# Substitutions in an antibody Fv against a bacterial molybdopterin synthase sulfur carrier subunit

The target was the sulfur carrier subunit of bacterial molybdopterin synthase, a small protein involved in making the molybdenum cofactor.

Target sequence: MEILLFGITREIVGHSALRVPPGEETLHTVGDLKNWLASRYPELKKLSSLAVAVDSEYAMDDQPLSPQNEIALIPPVSGG

Starting Fv: VH: QVQLVQSGPEVKKPGTSMKISCKASGFTSNDYIIQWVRQARGQRLEWIGWILIVFGNTNYAQKFQERVTITRDMSTSTAYMELSSLRSEDTAVYYCAAKPFVGYGSPYWGQGTLVTVSS VL: DIQMTQSPSSLSASVGDRVTITCRASQSNDKLLNWYQQKPGRAPKLLIYAASSLQSGVPSRFSGSGSGTDFTLTISSLQPEDFATYYCQQAFLSSVTFGQGTKLEIK

Modelled complex:
């Protein structure tokens, strides 16, 4: 499972993408993923919003994850 | 209504660079991508890359990674695609296409730009 | 990058025929599999997204099916306006790949 990073999330994590290690059994839902990320990268909790897209759709925290999913973290958008 | 208007046709010599513009209008927010796709005569559609307008992040197809640069100017709502070290096989119609960053919606397409690379 | 192979590369058919075009992806995600129609001199038009979902405004004679690595576009009864080239596309944010296309010609 690969997580694509954009904007401030890329700066916080230091990479354009993260690969979740195979067999990370605590990551059953989007909510689990958010918690896992926040534990590893506490600065993500300081963002005013953090949305998750799974396979090109915004996902709720209870949405199940699977290994083939493409995930994007979507940080707050500053006004244009 | 969303519209994409591309710069006009170009004729280039091998070894030079070309840069195409794609001006977007009608979007209500900056959370969209501009993709670049080309098609040589009688050939398949070929994805070059995209730029996420709001953050400026890019992603390029491996084939083009070393020769392509995609940029944007948010003040003019314009994306640019520059291809360097041109060869005759780069002769194609180049399209920009816009879609929301998240969602399945149909892309909006520019009118296409013919780039001819010849000696 | 993902490899996409379409079959056949060209096809001749008559108005009213049922047509089936296949696409094999080297890597699968059904949610990111699209079908496009392209007429000469025009930009591609989205027909099917997420393998089987019909795009708004597209006639119901078009349908998509398949999963895993094998996908199918079906036109249940060809109309004169359906003669075009058809492309499958795998549209990951990390990588976008088109198939080589299937040219559908009038018989």
């Amino acid at each position: 499972m690969e997580i694509l990073l954009f904007g401030i999330t890329r700066e916080i994590v230091g990479h354009s993408a993260l690969r979740v290690p195979p067999g990370e059994e605590t990551l059953h839902t989007v909510g689990d993923l958010k918690n896992w990320l926040a534990s590893r990268y506490p600065e993500l909790k300081k963002l005013s919003s953090l949305a998750v897209a799974v396979d090109s759709e915004y996902a709720m925290d209870d949405q199940p994850l699977s290994p083939q999913n493409e995930i994007a973290l979507i940080p707050p958008v500053s006004g244009g | 209504q969303v519209q994409l208007v591309q710069s006009g046709p170009e004729v280039k010599k091998p070894g030079t660079s070309m840069k195409i513009s794609c001006k977007a209008s009608g979007f209500t927010s900056n959370d969209y991508i501009i993709q670049w796709v080309r098609q040589a005569r009688g050939q398949r559609l070929e994805w070059i890359g995209w730029i996420l307008i709001v953050f400026g992040n890019t992603n390029y197809a491996q084939k083009f990674q070393e020769r392509v640069t995609i940029t944007r100017d948010m003040s003019t709502s314009t994306a640019y695609m520059e291809l360097s070290s041109l060869r005759s096989e780069d002769t194609a119609v180049y399209y920009c296409a816009a879609k929301p960053f998240v969602g399945y919606g149909s892309p909006y397409w520019g009118q296409g730009t013919l780039v001819t690379v010849s000696s | 990058d993902i490899q996409m192979t379409q079959s056949p590369s060209s096809l001749s058919a008559s108005v009213g025929d049922r047509v089936t075009i296949t696409c094999r992806a080297s890597q699968s995600n059904d949610k990111l599999l699209n079908w496009y129609q392209q007429k000469p001199g025009r930009a591609p038009k989205l027909l099917i997204y997420a393998a089987s979902s019909l795009q708004s405004g597209v006639p119901s004679r078009f349908s998509g099916s398949g999963s895993g690595t094998d996908f199918t576009l079906t036109i249940s009864s060809l109309q004169p306006e359906d003669f075009a080239t058809y492309y499958c596309q795998q549209a990951f944010l990390s990588s976008v790949t088109f198939g080589q296309g299937t040219k559908l010609e009038i018989k």

The site combined a hydrophobic surface (Leu4, Phe6, Ala53, Ala72, Ile74, Pro75 and Val77) with a polar loop running from Asp55 to Tyr58. Glu70 lay on a separate loop and Arg10 on a helix. All structures and outcomes here were computed, from models assessed at the binding interface, and none was measured.

Heavy- and light-chain residues carry the prefixes H: and L:, and target residues have none. Numbering is sequential along each chain. Each variant was built on and compared with the baseline, the best design up to that point.

## Variant 1: H:Tyr104Asp + L:Ser94Ala

H:Tyr104, in CDR-H3, hydrogen-bonded to the Asp55 backbone and lay against Ser56 and Glu57. L:Ser94, in CDR-L3, bonded to Glu70 through both backbone and side chain. The pair was a large predicted loss for binding, and no reliable complex emerged. Aspartate may have been repelled by the acidic loop, while alanine lacked the hydroxyl for Glu70. Either could have been responsible.

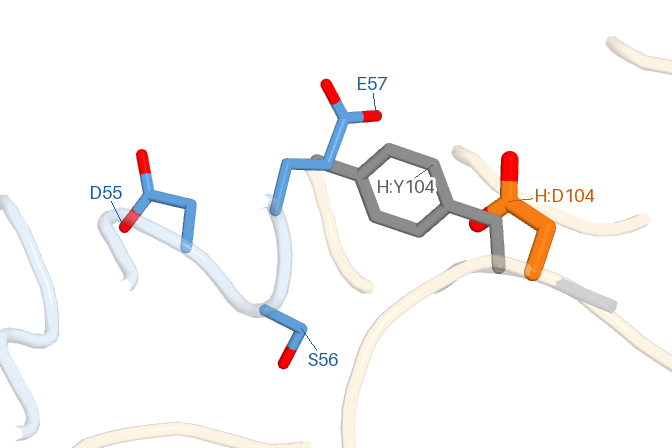
H:Tyr104Asp beside Asp55, Ser56 and Glu57, with the old side chain in gray, the new one in orange and target residues in blue. Here and below, any dashes link polar atoms that lie close in one sampled model; the text follows the consensus of the predictions, so the two can differ.

## Variant 2: H:Leu52Asp

H:Leu52, in CDR-H2, rested against Phe6. The computed outcome was a severe loss of binding, with no dependable pose. Burying a carboxylate against an aromatic ring probably cost hydration without supplying a polar partner.

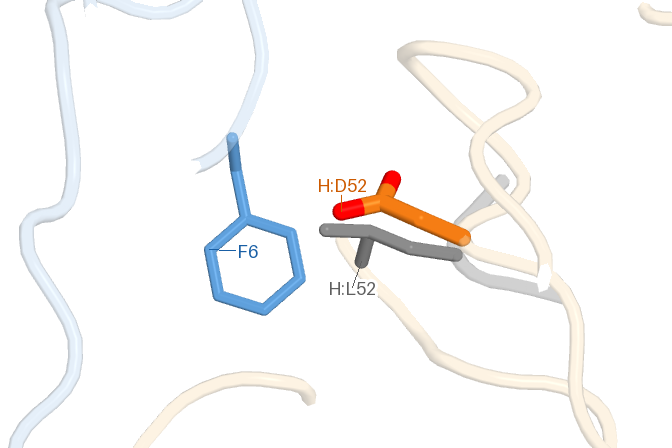
H:Leu52Asp near Phe6, with the variant overlaid on the baseline pose.

## Variant 3: H:Asn57Trp + L:Leu93Arg

H:Asn57, in CDR-H2, touched Phe6 and Arg10. L:Leu93, in CDR-L3, packed against Leu4 and bonded to Glu70 through its backbone. The predicted affinity trailed the baseline by a wide margin, and the Fv could not be placed with confidence. The bulky indole, the new charge beside Leu4, or both may have disrupted the fit.

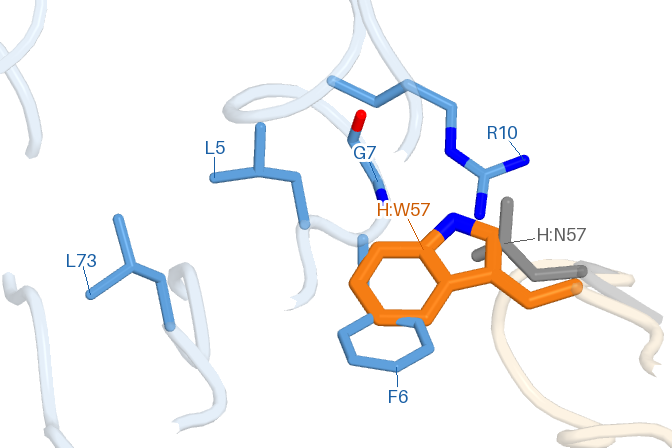
H:Asn57Trp near Phe6, Gly7 and Arg10, with the variant overlaid on the baseline pose.

## Variant 4: L:Leu32Tyr

L:Leu32, in CDR-L1, lay against Asp55. The modelled effect on binding was detrimental. Tyrosine kept that contact, reached Ser56 and Glu70, and hydrogen-bonded to the Ser56 backbone and to Glu70. L:Leu93 also gained packing on Glu70. These additions did not explain the loss, though burying polar groups can cost more than their new bonds return.

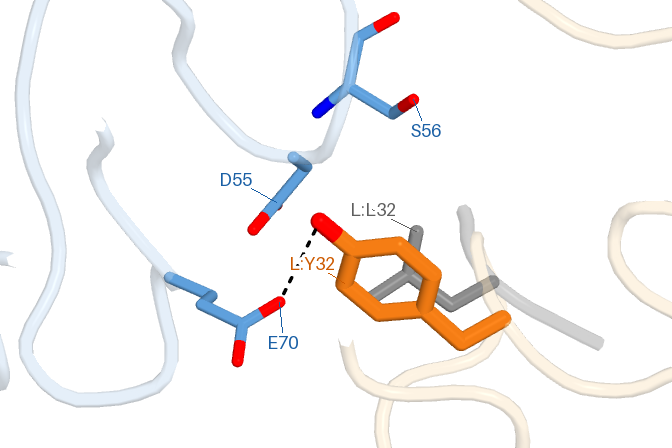
L:Leu32Tyr with Asp55, Ser56 and Glu70.

## Variant 5: H:Asn57Phe

H:Asn57 sat against Phe6 and Arg10. Phenylalanine was a predicted downgrade to binding. It touched Phe6 and Gly7 but not Arg10. H:Leu52 and H:Phe55 both lost Phe6, and H:Tyr104 lost Ser56. The ring seemed to compete with its neighbors for Phe6.

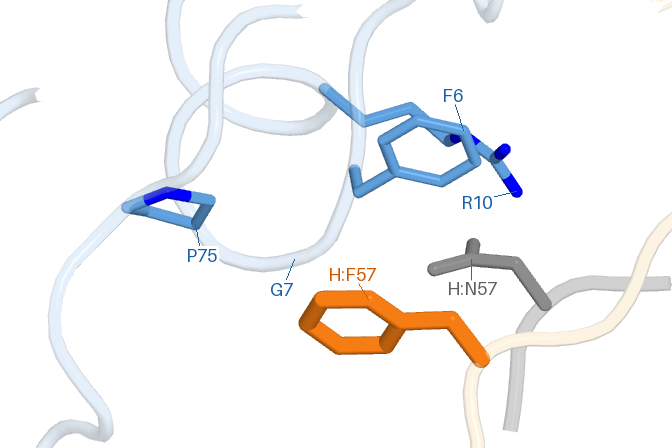
H:Asn57Phe among Phe6, Gly7, Arg10 and Pro75.

## Variant 6: H:Leu52Trp + H:Phe101Trp

H:Leu52 contacted Phe6, and H:Phe101, in CDR-H3, contacted Phe6 and Ile74. The pair amounted to a large loss for modelled binding. H:Trp52 covered Phe6 and Ile74, while H:Trp101 met Ala53 and Ile74. Elsewhere H:Val102 lost Ala53, H:Tyr104 lost Ser56 and L:Leu93 lost Leu4. Together the indoles probably overfilled the space.

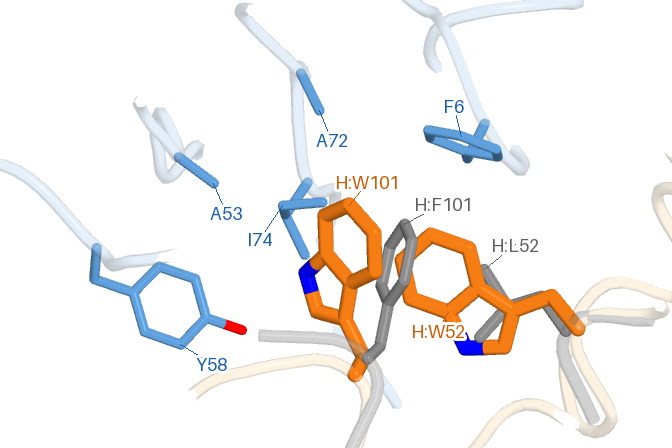
H:Leu52Trp + H:Phe101Trp around Phe6, Ala53 and Ile74.

## Variant 7: L:Leu93Arg

L:Leu93 supplied packing on Leu4 and a backbone bond to Glu70. The outcome of arginine alone was a steep loss of predicted binding. It kept the backbone bond, formed a salt bridge with Glu70 and bonded to the Asp55 backbone, but left Leu4. The pose shifted, separating H:Trp50 from Phe6 and breaking the bonds from H:Tyr104 to Asp55 and from the L:Ser94 backbone to Glu70. The salt bridge apparently came at the expense of the wider fit.

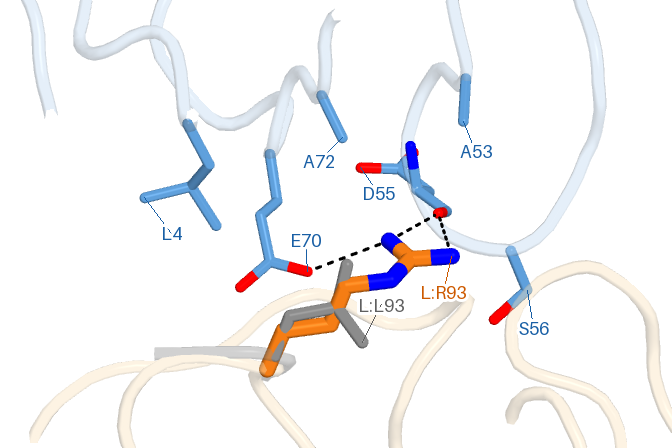
L:Leu93Arg with Leu4, Asp55 and Glu70.

## Variant 8: L:Ser28Thr

L:Ser28, in CDR-L1, only grazed Gln68. The affinity predicted with threonine roughly equaled that of the baseline, which was kept. Threonine was just as peripheral, so its extra methyl group probably had little to engage. H:Tyr104 lost its Ser56 contact at no evident cost.

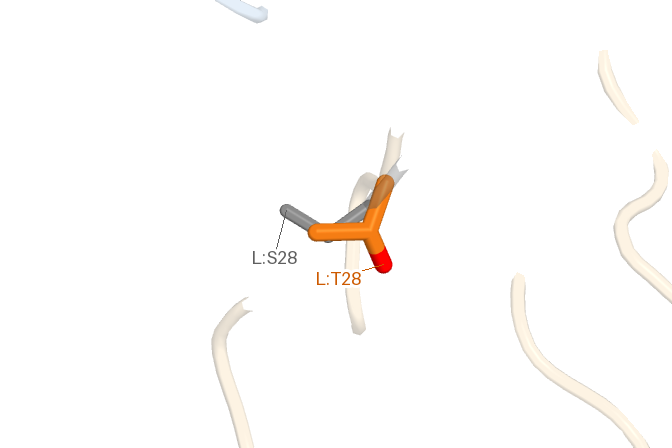
L:Ser28Thr, with no target residue near enough to be drawn.

## Variant 9: H:Phe101Val + H:Tyr104Arg

H:Phe101 lay on Phe6 and Ile74, while H:Tyr104 bonded to the Asp55 backbone and touched Ser56 and Glu57. The computed effect on binding was favorable, and this variant became the baseline.

H:Arg104 preserved the tyrosine's contacts and added a salt bridge with Glu57. H:Val101 only brushed Ile74, but neighboring H:Val102 now packed against it. Charge complementarity and a roomier fit for CDR-H3 were both plausible causes, and the pairing left their shares unresolved.

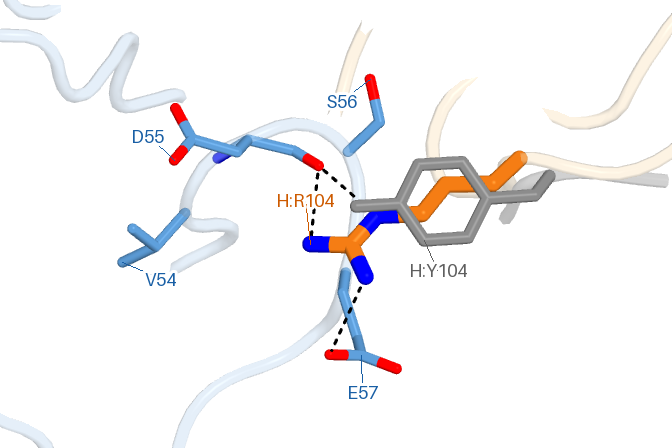
H:Tyr104Arg beside Asp55, Ser56 and Glu57.

## Variant 10: H:Asn57Asp

In the new baseline, H:Asn57 touched only Phe6. Aspartate was a predicted upgrade to binding and was carried forward along with H:Val101 and H:Arg104.

It kept Phe6, hydrogen-bonded to the Gly7 backbone and packed against Arg10, forming a salt bridge. L:Ser94 also gained contact with Leu4. Aspartate is close to asparagine in size, so it probably supplied a complementary charge without the crowding suspected for phenylalanine.

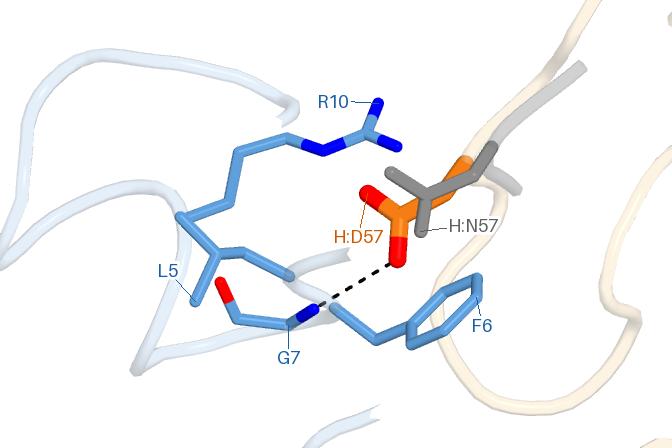
H:Asn57Asp with Phe6, Gly7 and Arg10.

## Variant 11: H:Gly103Ser + L:Leu32Asn

H:Gly103, in CDR-H3, made a backbone-to-backbone hydrogen bond with Ser56, and L:Leu32 rested on Asp55. The pair registered as a large loss for predicted binding. H:Ser103 kept the backbone bond. L:Asn32 touched and hydrogen-bonded to Asp55, but L:Asn29 lost its own bond to that residue and L:Lys31 lost contact with it. The new asparagine may merely have displaced existing partners, or serine may have strained a turn suited to glycine.

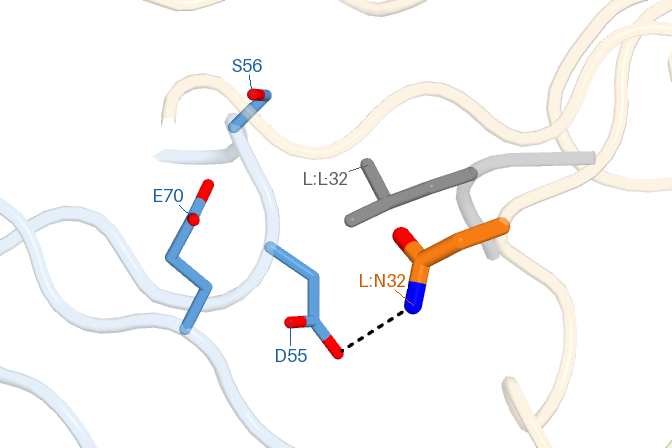
L:Leu32Asn near Asp55, Ser56 and Glu70.

## Variant 12: H:Phe55Val + H:Gly103Lys

H:Phe55, in CDR-H2, spanned Phe6, Gly7 and Pro75, while H:Gly103 paired with the Ser56 backbone. The modelled outcome was a major loss of binding. Valine reached only Gly7, and lysine kept the backbone bond without finding an acidic partner. H:Arg104 gained a bond to the Val54 backbone, and L:Lys31 lost Asp55. Reduced aromatic packing was a plausible cause, although the lysine could also have contributed.

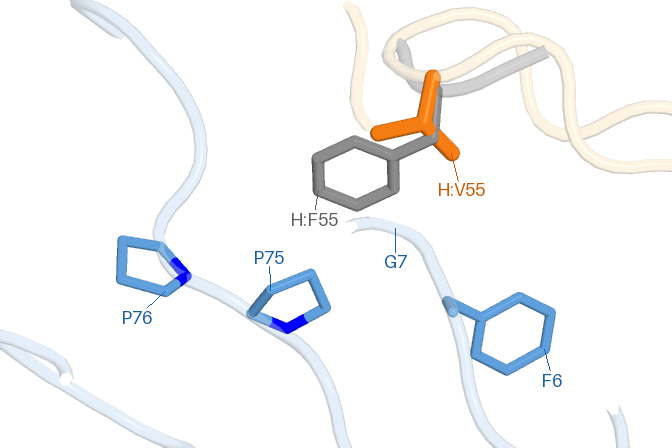
H:Phe55Val with Phe6, Gly7 and Pro75.

## Variant 13: H:Arg104Gly

H:Arg104 bonded to the Asp55 backbone, lay along Ser56 and Glu57, and formed a salt bridge with Glu57. The predicted affinity with glycine fell far below the baseline. Glycine made no lasting contact, and H:Val102 lost Ala53 and Ile74. New contacts from H:Val101 to Ile74 and L:Asn29 to Asp55 did not compensate, nor did a salt bridge from L:Lys31 to Glu57. A long side chain here seemed both to grip the acidic loop and to steady CDR-H3.

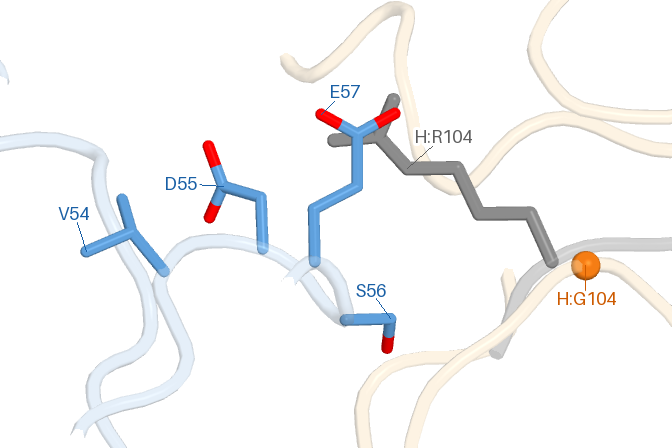
H:Arg104Gly beside Asp55, Ser56 and Glu57.

## Variant 14: H:Phe55Lys + H:Gly103His

H:Phe55 covered Phe6, Gly7 and Pro75, and H:Gly103 bonded to the Ser56 backbone. The computed effect on binding was strongly detrimental. Lysine retained only Gly7, histidine added nothing to the backbone bond, and H:Asp57 lost Phe6. Thinner packing around Phe6 or added bulk in CDR-H3 could each have accounted for the result.

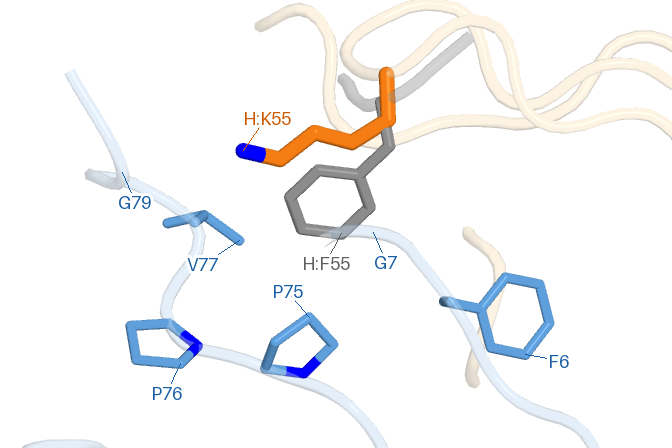
H:Phe55Lys near Phe6, Gly7, Pro75 and Val77.

## Variant 15: H:Leu52Met + L:Leu32Ser

H:Leu52 packed against Phe6, and L:Leu32 against Asp55. The pair was a large downgrade to predicted binding. Methionine still touched Phe6, but serine had no persistent contact and H:Val102 lost Ser56. Shortening L:Leu32 may have left a gap by the acidic loop, though a poorer fit by the flexible methionine could not be excluded.

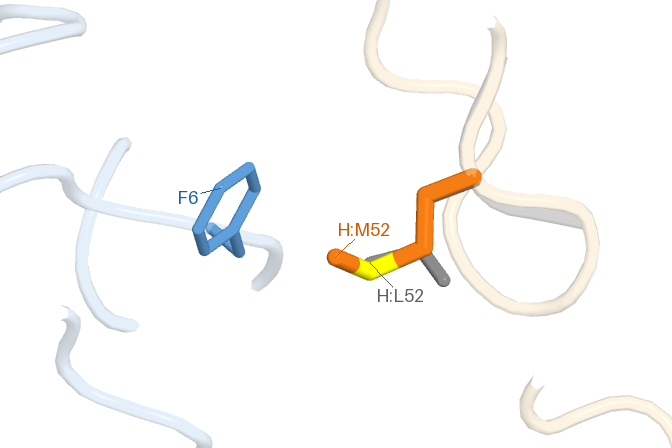
H:Leu52Met next to Phe6.

## Variant 16: L:Leu93Phe

L:Leu93 met Leu4 with its side chain and Glu70 with its backbone. Phenylalanine came out as a loss for modelled binding. It kept both interactions and also packed on Ser56, Glu70 and Ala72. However, H:Asp57 lost packing on Arg10, H:Val102 on Ser56 and L:Ser94 on Leu4. As with arginine, a larger residue appeared to gain locally while unsettling other contacts.

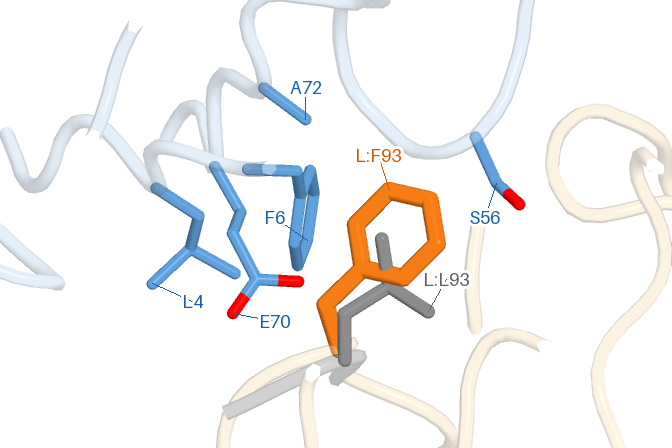
L:Leu93Phe among Leu4, Ser56, Glu70 and Ala72.

## Variant 17: H:Leu52Ile + H:Phe55Asp

Both H:Leu52 and H:Phe55 touched Phe6, and the latter also reached Gly7 and Pro75. The outcome was a large predicted loss of binding. Isoleucine stayed on Phe6, but aspartate traded all the ring's packing for a hydrogen bond to the Gly7 backbone, and H:Asp57 lost Phe6. The missing ring was a likely contributor, although its effect was not separated from that of isoleucine.

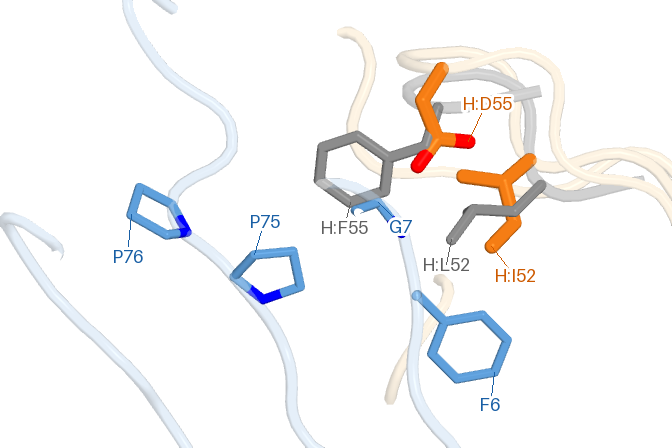
H:Leu52Ile + H:Phe55Asp around Phe6, Gly7 and Pro75.

## The final design

The best design overall was variant 10, carrying H:Asn57Asp + H:Phe101Val + H:Tyr104Arg with an unchanged light chain. Its modelled interface was confident, and it was predicted to bind far better than the starting Fv.

Final Fv: VH: QVQLVQSGPEVKKPGTSMKISCKASGFTSNDYIIQWVRQARGQRLEWIGWILIVFGDTNYAQKFQERVTITRDMSTSTAYMELSSLRSEDTAVYYCAAKPVVGRGSPYWGQGTLVTVSS VL: DIQMTQSPSSLSASVGDRVTITCRASQSNDKLLNWYQQKPGRAPKLLIYAASSLQSGVPSRFSGSGSGTDFTLTISSLQPEDFATYYCQQAFLSSVTFGQGTKLEIK

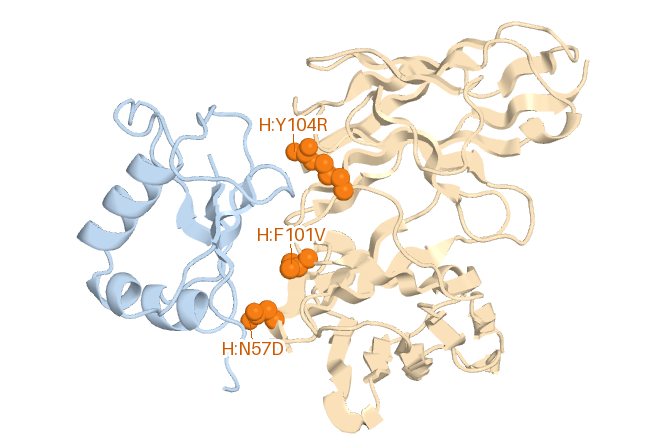
The whole final complex, with the target in pale blue, the binder in pale orange and the side chains that differ from the start as orange spheres.

## What this target wants from a binder

The predictions favored hydrophobic coverage of Phe6, with complementary charges on either side. H:Trp50, H:Leu52 and H:Phe55 enclosed Phe6, while H:Val54 met Val77. A small acid at H:57 paired with Arg10, and a long basic side chain at H:104 paired with Glu57. The latter arrived together with valine at H:101, beside which H:Val102 spanned Ala53, Ile74 and the polar loop.

On the light chain, the models preferred leucine at L:93 against Leu4 and at L:32 against Asp55. L:Asn29 and L:Ser94 provided hydrogen bonds to Asp55 and Glu70, respectively, while peripheral L:28 tolerated a conservative change. Every replacement of H:Phe55 or H:Gly103 accompanied a large predicted loss, so keeping the aromatic ring and the glycine was the safer choice, although neither was changed alone.

The predictions disfavored an acid at H:52, an aromatic ring at H:57, removal of the H:104 side chain, and larger residues at L:32 or L:93. Extra contacts alone were a poor guide: the salt bridges in the final design came from substitutions that preserved the contacts their positions already made.